# Minibinder design against a Crenothrix polyspora DUF302 protein

The target was a DUF302 domain-containing protein from Crenothrix polyspora, possibly a single domain of it.

Target sequence: MLKFRCFPAVSLILLAATTSVSATTLMRKSTVPGFVMQEFSLYTTCTLDDKGIVTTTNQLNGLISSKAASVHVSVESLKDAITEAALGIIKKPALQIADMPVTTYVAYQKLDDVRLKRVFLYEDNGNQDNSTYNESSKALMLRNFMDALCK

Starting 92-residue minibinder: DVLEFEKGRIRLVAEGNTLRVVIRGEEYTLIAKNPALARVLRRAFRYLRRIFASSDPEERRRAAERLREEMREGAGNPVVLELIDEILARGA

Backbone model:
Amino acid sequence: MLKFRCFPAVSLILLAATTSVSATTLMRKSTVPGFVMQEFSLYTTCTLDDKGIVTTTNQLNGLISSKAASVHVSVESLKDAITEAALGIIKKPALQIADMPVTTYVAYQKLDDVRLKRVFLYEDNGNQDNSTYNESSKALMLRNFMDALCK
Amino acid sequence: DVLEFEKGRIRLVAEGNTLRVVIRGEEYTLIAKNPALARVLRRAFRYLRRIFASSDPEERRRAAERLREEMREGAGNPVVLELIDEILARGA
């Protein structure tokens, strides 16, 4: 006559509920392969979430490898920059000829508890003349920040 | 079925097709998408365990050489070889 009144179980339930909350992706840098043989077909993804975790994942030749580490970032400052970047105008290249790997940078703006808005930042094939970019200065700042994190 | 090793701030876990390495707060994960690669990862676990358990610099060096050769032959994956080198450096 003791089990449901002894609140270790209630405490465990509360802890379990809090541990079920998933981190929200704030930014992603992705590289997809160009026209190459399968054994050189490298997919790379780097993400930063709202818990300050940077995860870099590579997929090549049947093996997925990843590295996760904590970083010190101001999540609120990043969210502010993403909100401003979301207003940026997207410019496309005059010439779109590429068979090289394509790298894409995106951010995510949380609209409410369940919806995310994808915010395009930048995409190229290693050639700036063949790039699509967001004209916001915050989009450039976010891209450079992501490059520093994803080394 | 599950292989585990822990010493200081180093933790290794091999389970199924997955090898996890945690060193000083950084987590490395390798996932094999076929059985041959899964066997390569289980061998990699045993080499990493030998390296991190040993205080003998020559044993560590020899085991690291064998690990790199095993990964080169078994996976043929230069991205993974760079990750292995990072793991070895961080665990030194």

The target site comprised strand residues Asn58 to Leu60 and Leu63 to Ala69, plus loop residues Leu42, Asn61 and Gly62. The binder's fourth strand paired with it through backbone hydrogen bonds, while its first and third helices added side-chain contacts.

All structures and binding effects here were computed, not measured. Each step made swaps in the baseline, the best binder up to that point.

## 1. p.Tyr28Asp + p.Thr29Leu

On the binder's pairing strand, Tyr28 rested against target Lys67, and Thr29 shared a backbone hydrogen bond with target Ser66. The calculation strongly disfavored the swaps. No reliable binding arrangement emerged, perhaps because aspartate lacks aromatic surface and suits strands poorly.

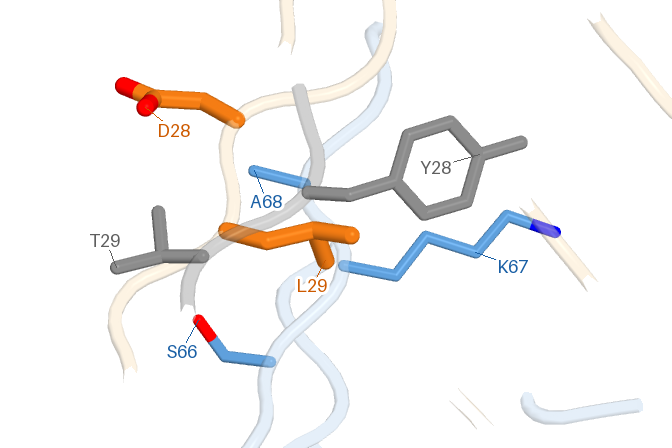
The p.Tyr28Asp + p.Thr29Leu variant overlaid on the baseline pose, with old side chains gray, new ones orange, and target Ser66, Lys67 and Ala68 blue. In every panel, a dashed line is a polar contact in that particular model; some don't hold up in repeat predictions, and the text doesn't count them.

## 2. p.Ile31Phe + p.Leu83His

Binder Ile31 paired with the backbone of target Ile64, while Leu83, in the third helix, grazed target Ser65 and Ser66. This variant ranked far worse. Phe31 added packing against Ile64 and His83 hydrogen-bonded to Ser65, but binder Glu86 stopped packing against target Lys67. Partly burying a polar histidine may have cost more than the new contacts returned.

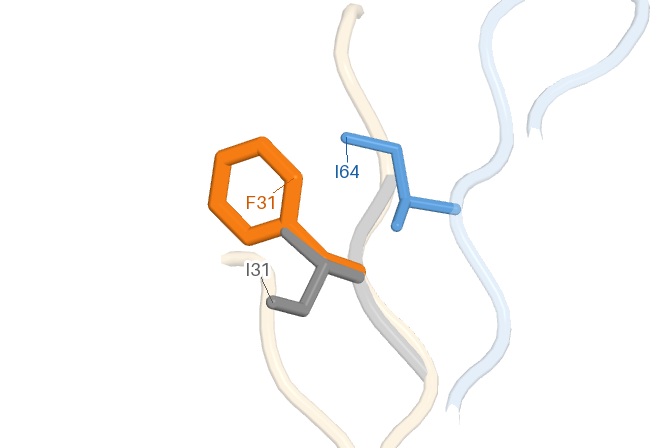
The p.Ile31Phe swap beside target Ile64, with the old binder overlaid on the new pose.

## 3. p.Tyr28Val + p.Ala75Glu

Binder Tyr28 lay against target Lys67, and Ala75, in the second helix, brushed target Asn61 and Leu63. Predicted binding was much weaker. The binder could not be placed with confidence. Valine suits strands, so the lost ring or the new charge near Leu63 seemed likelier causes.

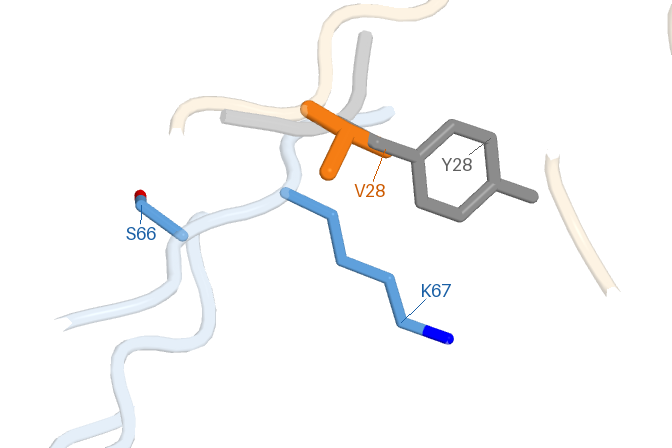
The p.Tyr28Val swap with target Ser66 and Lys67.

## 4. p.Glu27Leu + p.Lys33Tyr

Binder Glu27 made a backbone hydrogen bond to target Ala68. Loop residue Lys33 made another to target Gly62 and leaned on both Gly62 and Ile64. The pair was expected to hurt. Both new residues kept those contacts, leaving the decline unexplained.

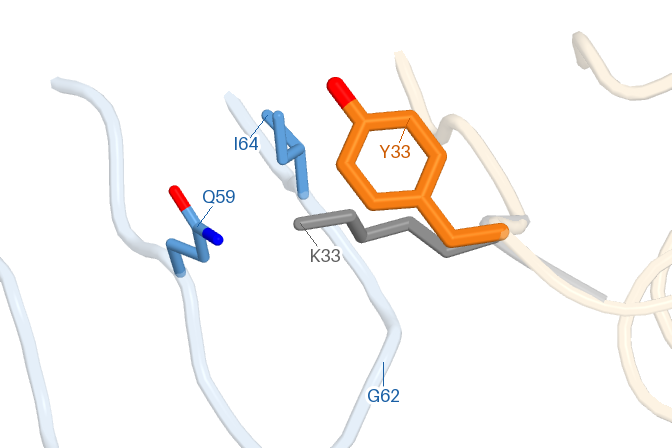
The p.Lys33Tyr swap near target Gln59, Gly62 and Ile64, with the old binder overlaid on the new pose.

## 5. p.Tyr28Trp + p.Lys33Trp

Binder Tyr28 contacted target Lys67, while Lys33 met target Gly62 and Ile64. The two tryptophans were computed to be highly unfavorable. No dependable pose was found, suggesting that at least one position could not accommodate so large a ring.

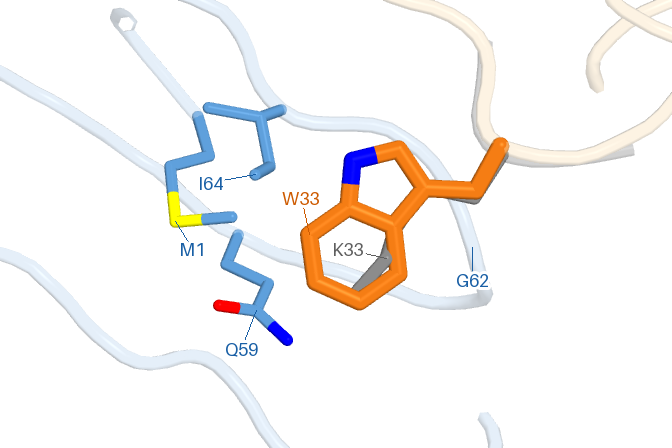
The p.Lys33Trp swap with target Met1, Gln59, Gly62 and Ile64.

## 6. p.Glu26Ser + p.Glu86Ile

Binder Glu26, on the strand, and Glu86, on the third helix, both formed salt bridges with target Lys67. Glu26 also touched target Ala69. The design ranked far worse. Ser26 and Ile86 only skimmed the target, although binder Leu37 gained contact with target Leu63. Leaving Lys67 without either acidic partner was the likely cost.

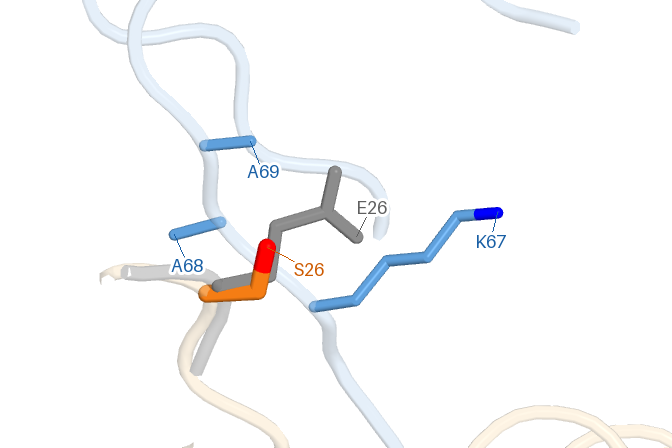
The p.Glu26Ser swap beside target Lys67, Ala68 and Ala69.

## 7. p.Glu26Ala + p.Ala75Gln

Binder Glu26 bridged to target Lys67, and Ala75 lightly touched target Asn61 and Leu63. Predicted binding was about unchanged, and the baseline stayed. Both new residues made only glancing contact, and binder Arg90 came near the like-charged Lys67. The Glu26 salt bridge appeared dispensable while Glu86 remained.

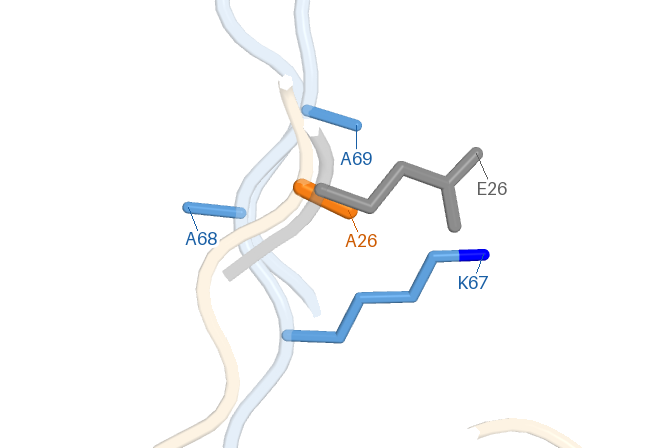
The p.Glu26Ala swap beside target Lys67, Ala68 and Ala69.

## 8. p.Thr29Val + p.Val80Asn

Binder Thr29 paired with target Ser66, and Val80, in the third helix, sat against target Leu63. The calculation disfavored this combination. Both contacts survived and binder Leu30 reached Leu63, but binder Asn77 lost its hydrogen bond to the backbone of target Leu60. A polar amide may have been a poor neighbor for the nonpolar Leu63.

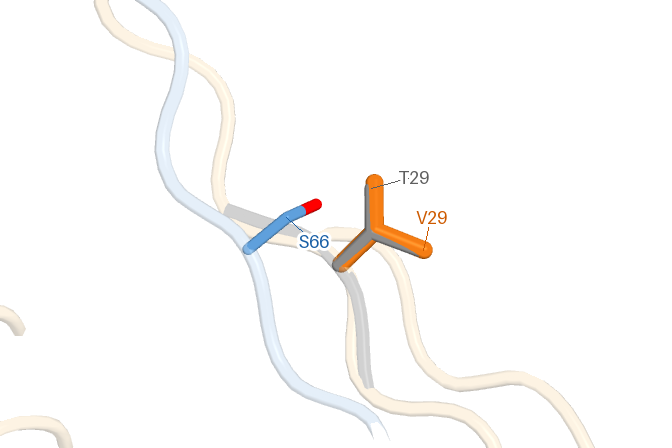
The p.Thr29Val swap at target Ser66, with the old binder overlaid on the new pose.

## 9. p.Tyr28Arg + p.Thr29Asn

Binder Tyr28 and Thr29 met target Lys67 and Ser66, respectively. Replacing them was expected to hurt considerably. The prediction gave no trustworthy complex. Arginine may have repelled Lys67 and asparagine loosened the strand, though loss of the tyrosine was the common feature with steps 1, 3 and 5.

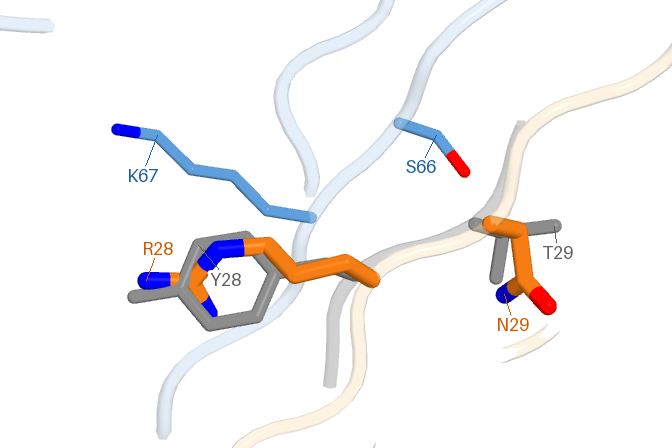
The p.Tyr28Arg + p.Thr29Asn swaps with target Ser66 and Lys67.

## 10. p.Ala32Gly + p.Glu86Ala

Binder Ala32, at the strand's end, grazed target Gly62 and Leu63, while Glu86 bridged to target Lys67. The result was computed to be very unfavorable. Gly32 kept its faint contacts, but Ala86 made no lasting one, the binder shifted, and its Asn77 lost the hydrogen bond to target Leu60. The missing charge and a more flexible strand could both have contributed.

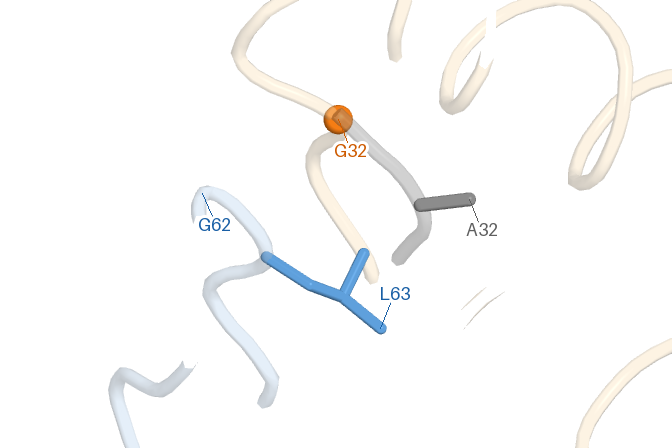
The p.Ala32Gly swap near target Gly62 and Leu63.

## 11. p.Leu41Asn + p.Glu86Arg

Binder Leu41, in the first helix, pressed against target Leu63, and Glu86 offset the charge of target Lys67. Predicted binding was far weaker. No convincing pose remained, plausibly because arginine turned attraction into repulsion while asparagine removed nonpolar packing.

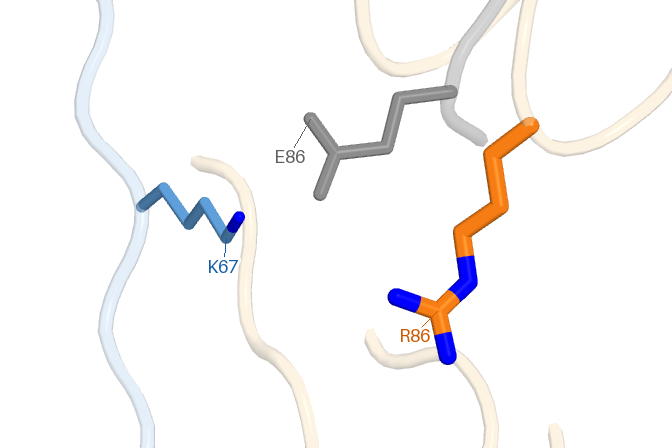
The p.Glu86Arg swap with target Lys67.

## 12. p.Ala14Ser + p.Leu83Met

Binder Ala14, on the second strand, had no persistent target contact, and Leu83 just reached target Ser65 and Ser66. The calculation favored the pair, and both swaps entered the baseline. Ser14 stayed out of the interface, while Met83 settled against both serines. Methionine's longer, flexible chain probably filled the gap better, although neither swap was tested alone.

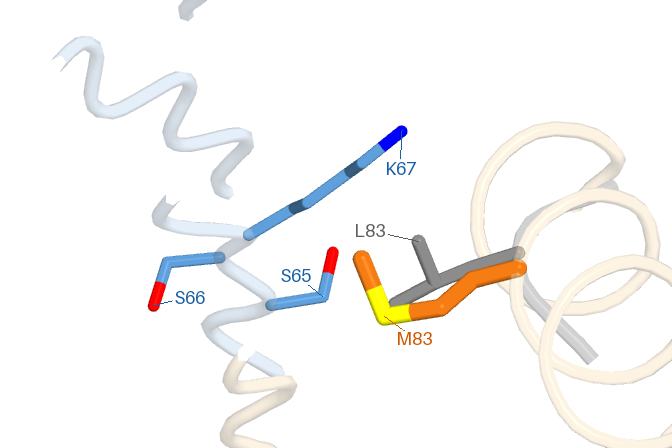
The p.Leu83Met swap with target Ser65, Ser66 and Lys67.

## 13. p.Val79Leu + p.Val80Ala

In the binder's third helix, Val79 touched target Leu42 and Asn58, and Val80 touched target Leu63. The variant ranked better and became the baseline.

Leu79 lay along target Asn58, Gln59 and Leu60, while Ala80 scarcely reached Leu63. Binder Leu30 and Asn77 now met Leu63, and binder Pro78 replaced Asn77 in packing against Leu60. Binder Leu41 and Glu86 lost their packing against target Leu63 and Lys67, respectively. Enlarging one side chain while shrinking its neighbor may have seated the helix better.

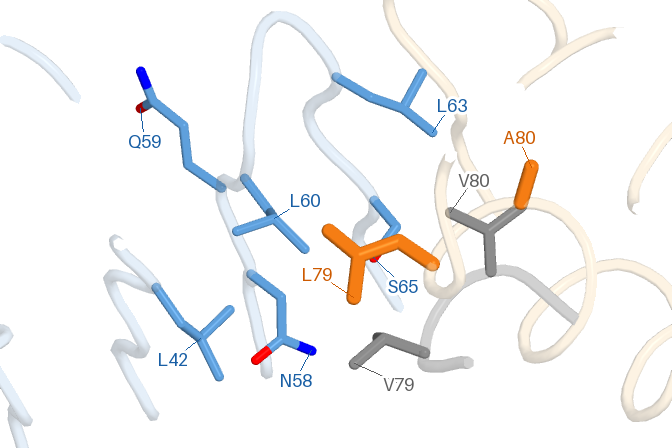
The p.Val79Leu + p.Val80Ala swaps among target Leu42, Asn58, Gln59, Leu60, Leu63 and Ser65, with the old binder overlaid on the new pose.

## 14. p.Thr29Tyr + p.Leu79Lys

Binder Thr29 paired with target Ser66, and Leu79 spanned target Asn58 to Leu60. These swaps were strongly disfavored by the calculation. Tyr29 kept the backbone bond, but Lys79 lay against target Leu42 and Asn58. Binder Leu30 left target Leu63, though other contacts formed nearby. Placing a charge among leucines may have been costly.

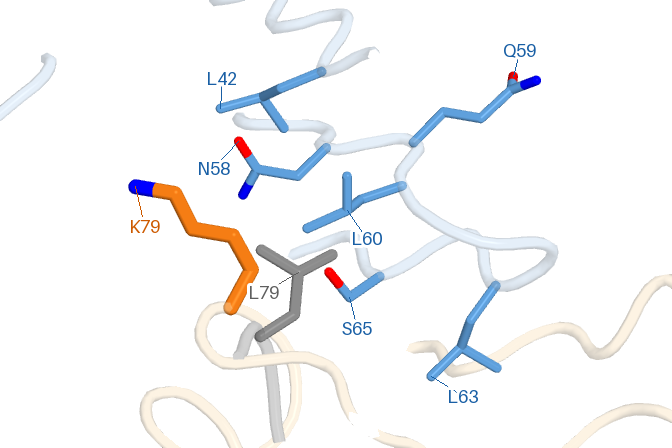
The p.Leu79Lys swap among target Leu42, Asn58, Gln59, Leu60, Leu63 and Ser65.

## 15. p.Glu27Asn + p.Met83Arg

Binder Glu27 bonded to the backbone of target Ala68, and Met83 covered target Ser65 and Ser66. Predicted binding was weaker. Asn27 preserved the backbone bond. Arg83 hydrogen-bonded to Ser65 but sat near target Lys67, which lost its salt bridge to binder Glu26. Charge repulsion was a plausible cause.

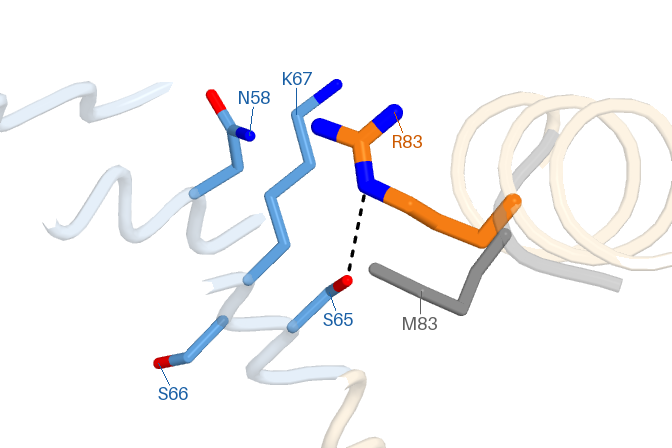
The p.Met83Arg swap with target Asn58, Ser65, Ser66 and Lys67.

## 16. p.Glu26Pro + p.Leu30Val

Binder Glu26 engaged target Lys67 and Ala69, while Leu30 rested on target Leu63 and Ser65. The variant ranked much worse. Pro26 made only faint contact and Val30 no longer reached Ser65, although binder Leu37 gained contact with Leu63. Since step 7 had tolerated losing Glu26, strand distortion by proline or valine's shorter reach seemed likelier explanations.

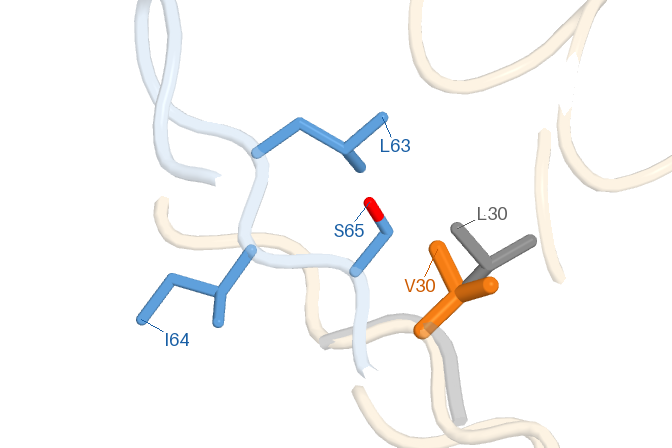
The p.Leu30Val swap beside target Leu63, Ile64 and Ser65.

## The resulting design

The best design came from step 13 and carried p.Ala14Ser + p.Val79Leu + p.Val80Ala + p.Leu83Met. It ranked far better than the start, with a confidently predicted interface.

Final sequence: DVLEFEKGRIRLVSEGNTLRVVIRGEEYTLIAKNPALARVLRRAFRYLRRIFASSDPEERRRAAERLREEMREGAGNPLALEMIDEILARGA

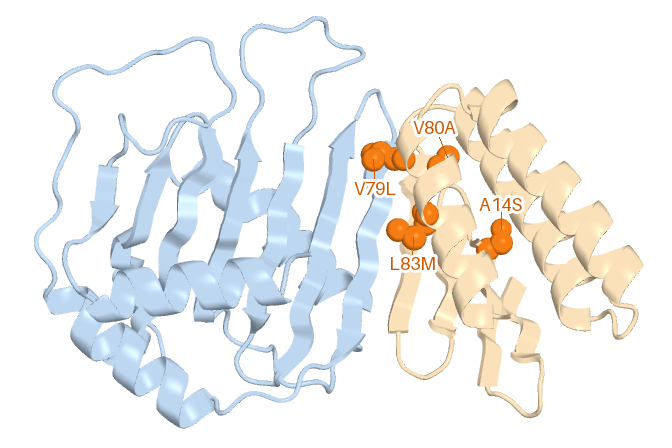
The final complex, with the target pale blue, the binder pale orange, and side chains that differ from the start as orange spheres.

## What the target wanted from a binder

The predictions favored an intact pairing strand and adjoining loop, with binder residues 27, 29, 31 and 33 bonded through their backbones to target Ala68, Ser66, Ile64 and Gly62. Around target Lys67, they favored keeping binder Tyr28 and an acid at position 86, while Glu26 appeared less important.

Elsewhere, the preferred side chains were mostly nonpolar: binder Leu30 against target Leu63 and Ser65, Leu79 along target Asn58 to Leu60 with a small Ala80 beside it, and Met83 over target Ser65 and Ser66. Binder Asn77 added a hydrogen bond to the backbone of target Leu60.

The calculation disfavored designs that replaced binder Tyr28 or Glu86, introduced arginine near target Lys67, put polar or charged residues at binder positions 41, 79, 80 or 83, or placed glycine or proline in the pairing strand. Because every swap was tested with another, these single-position preferences remained inferences.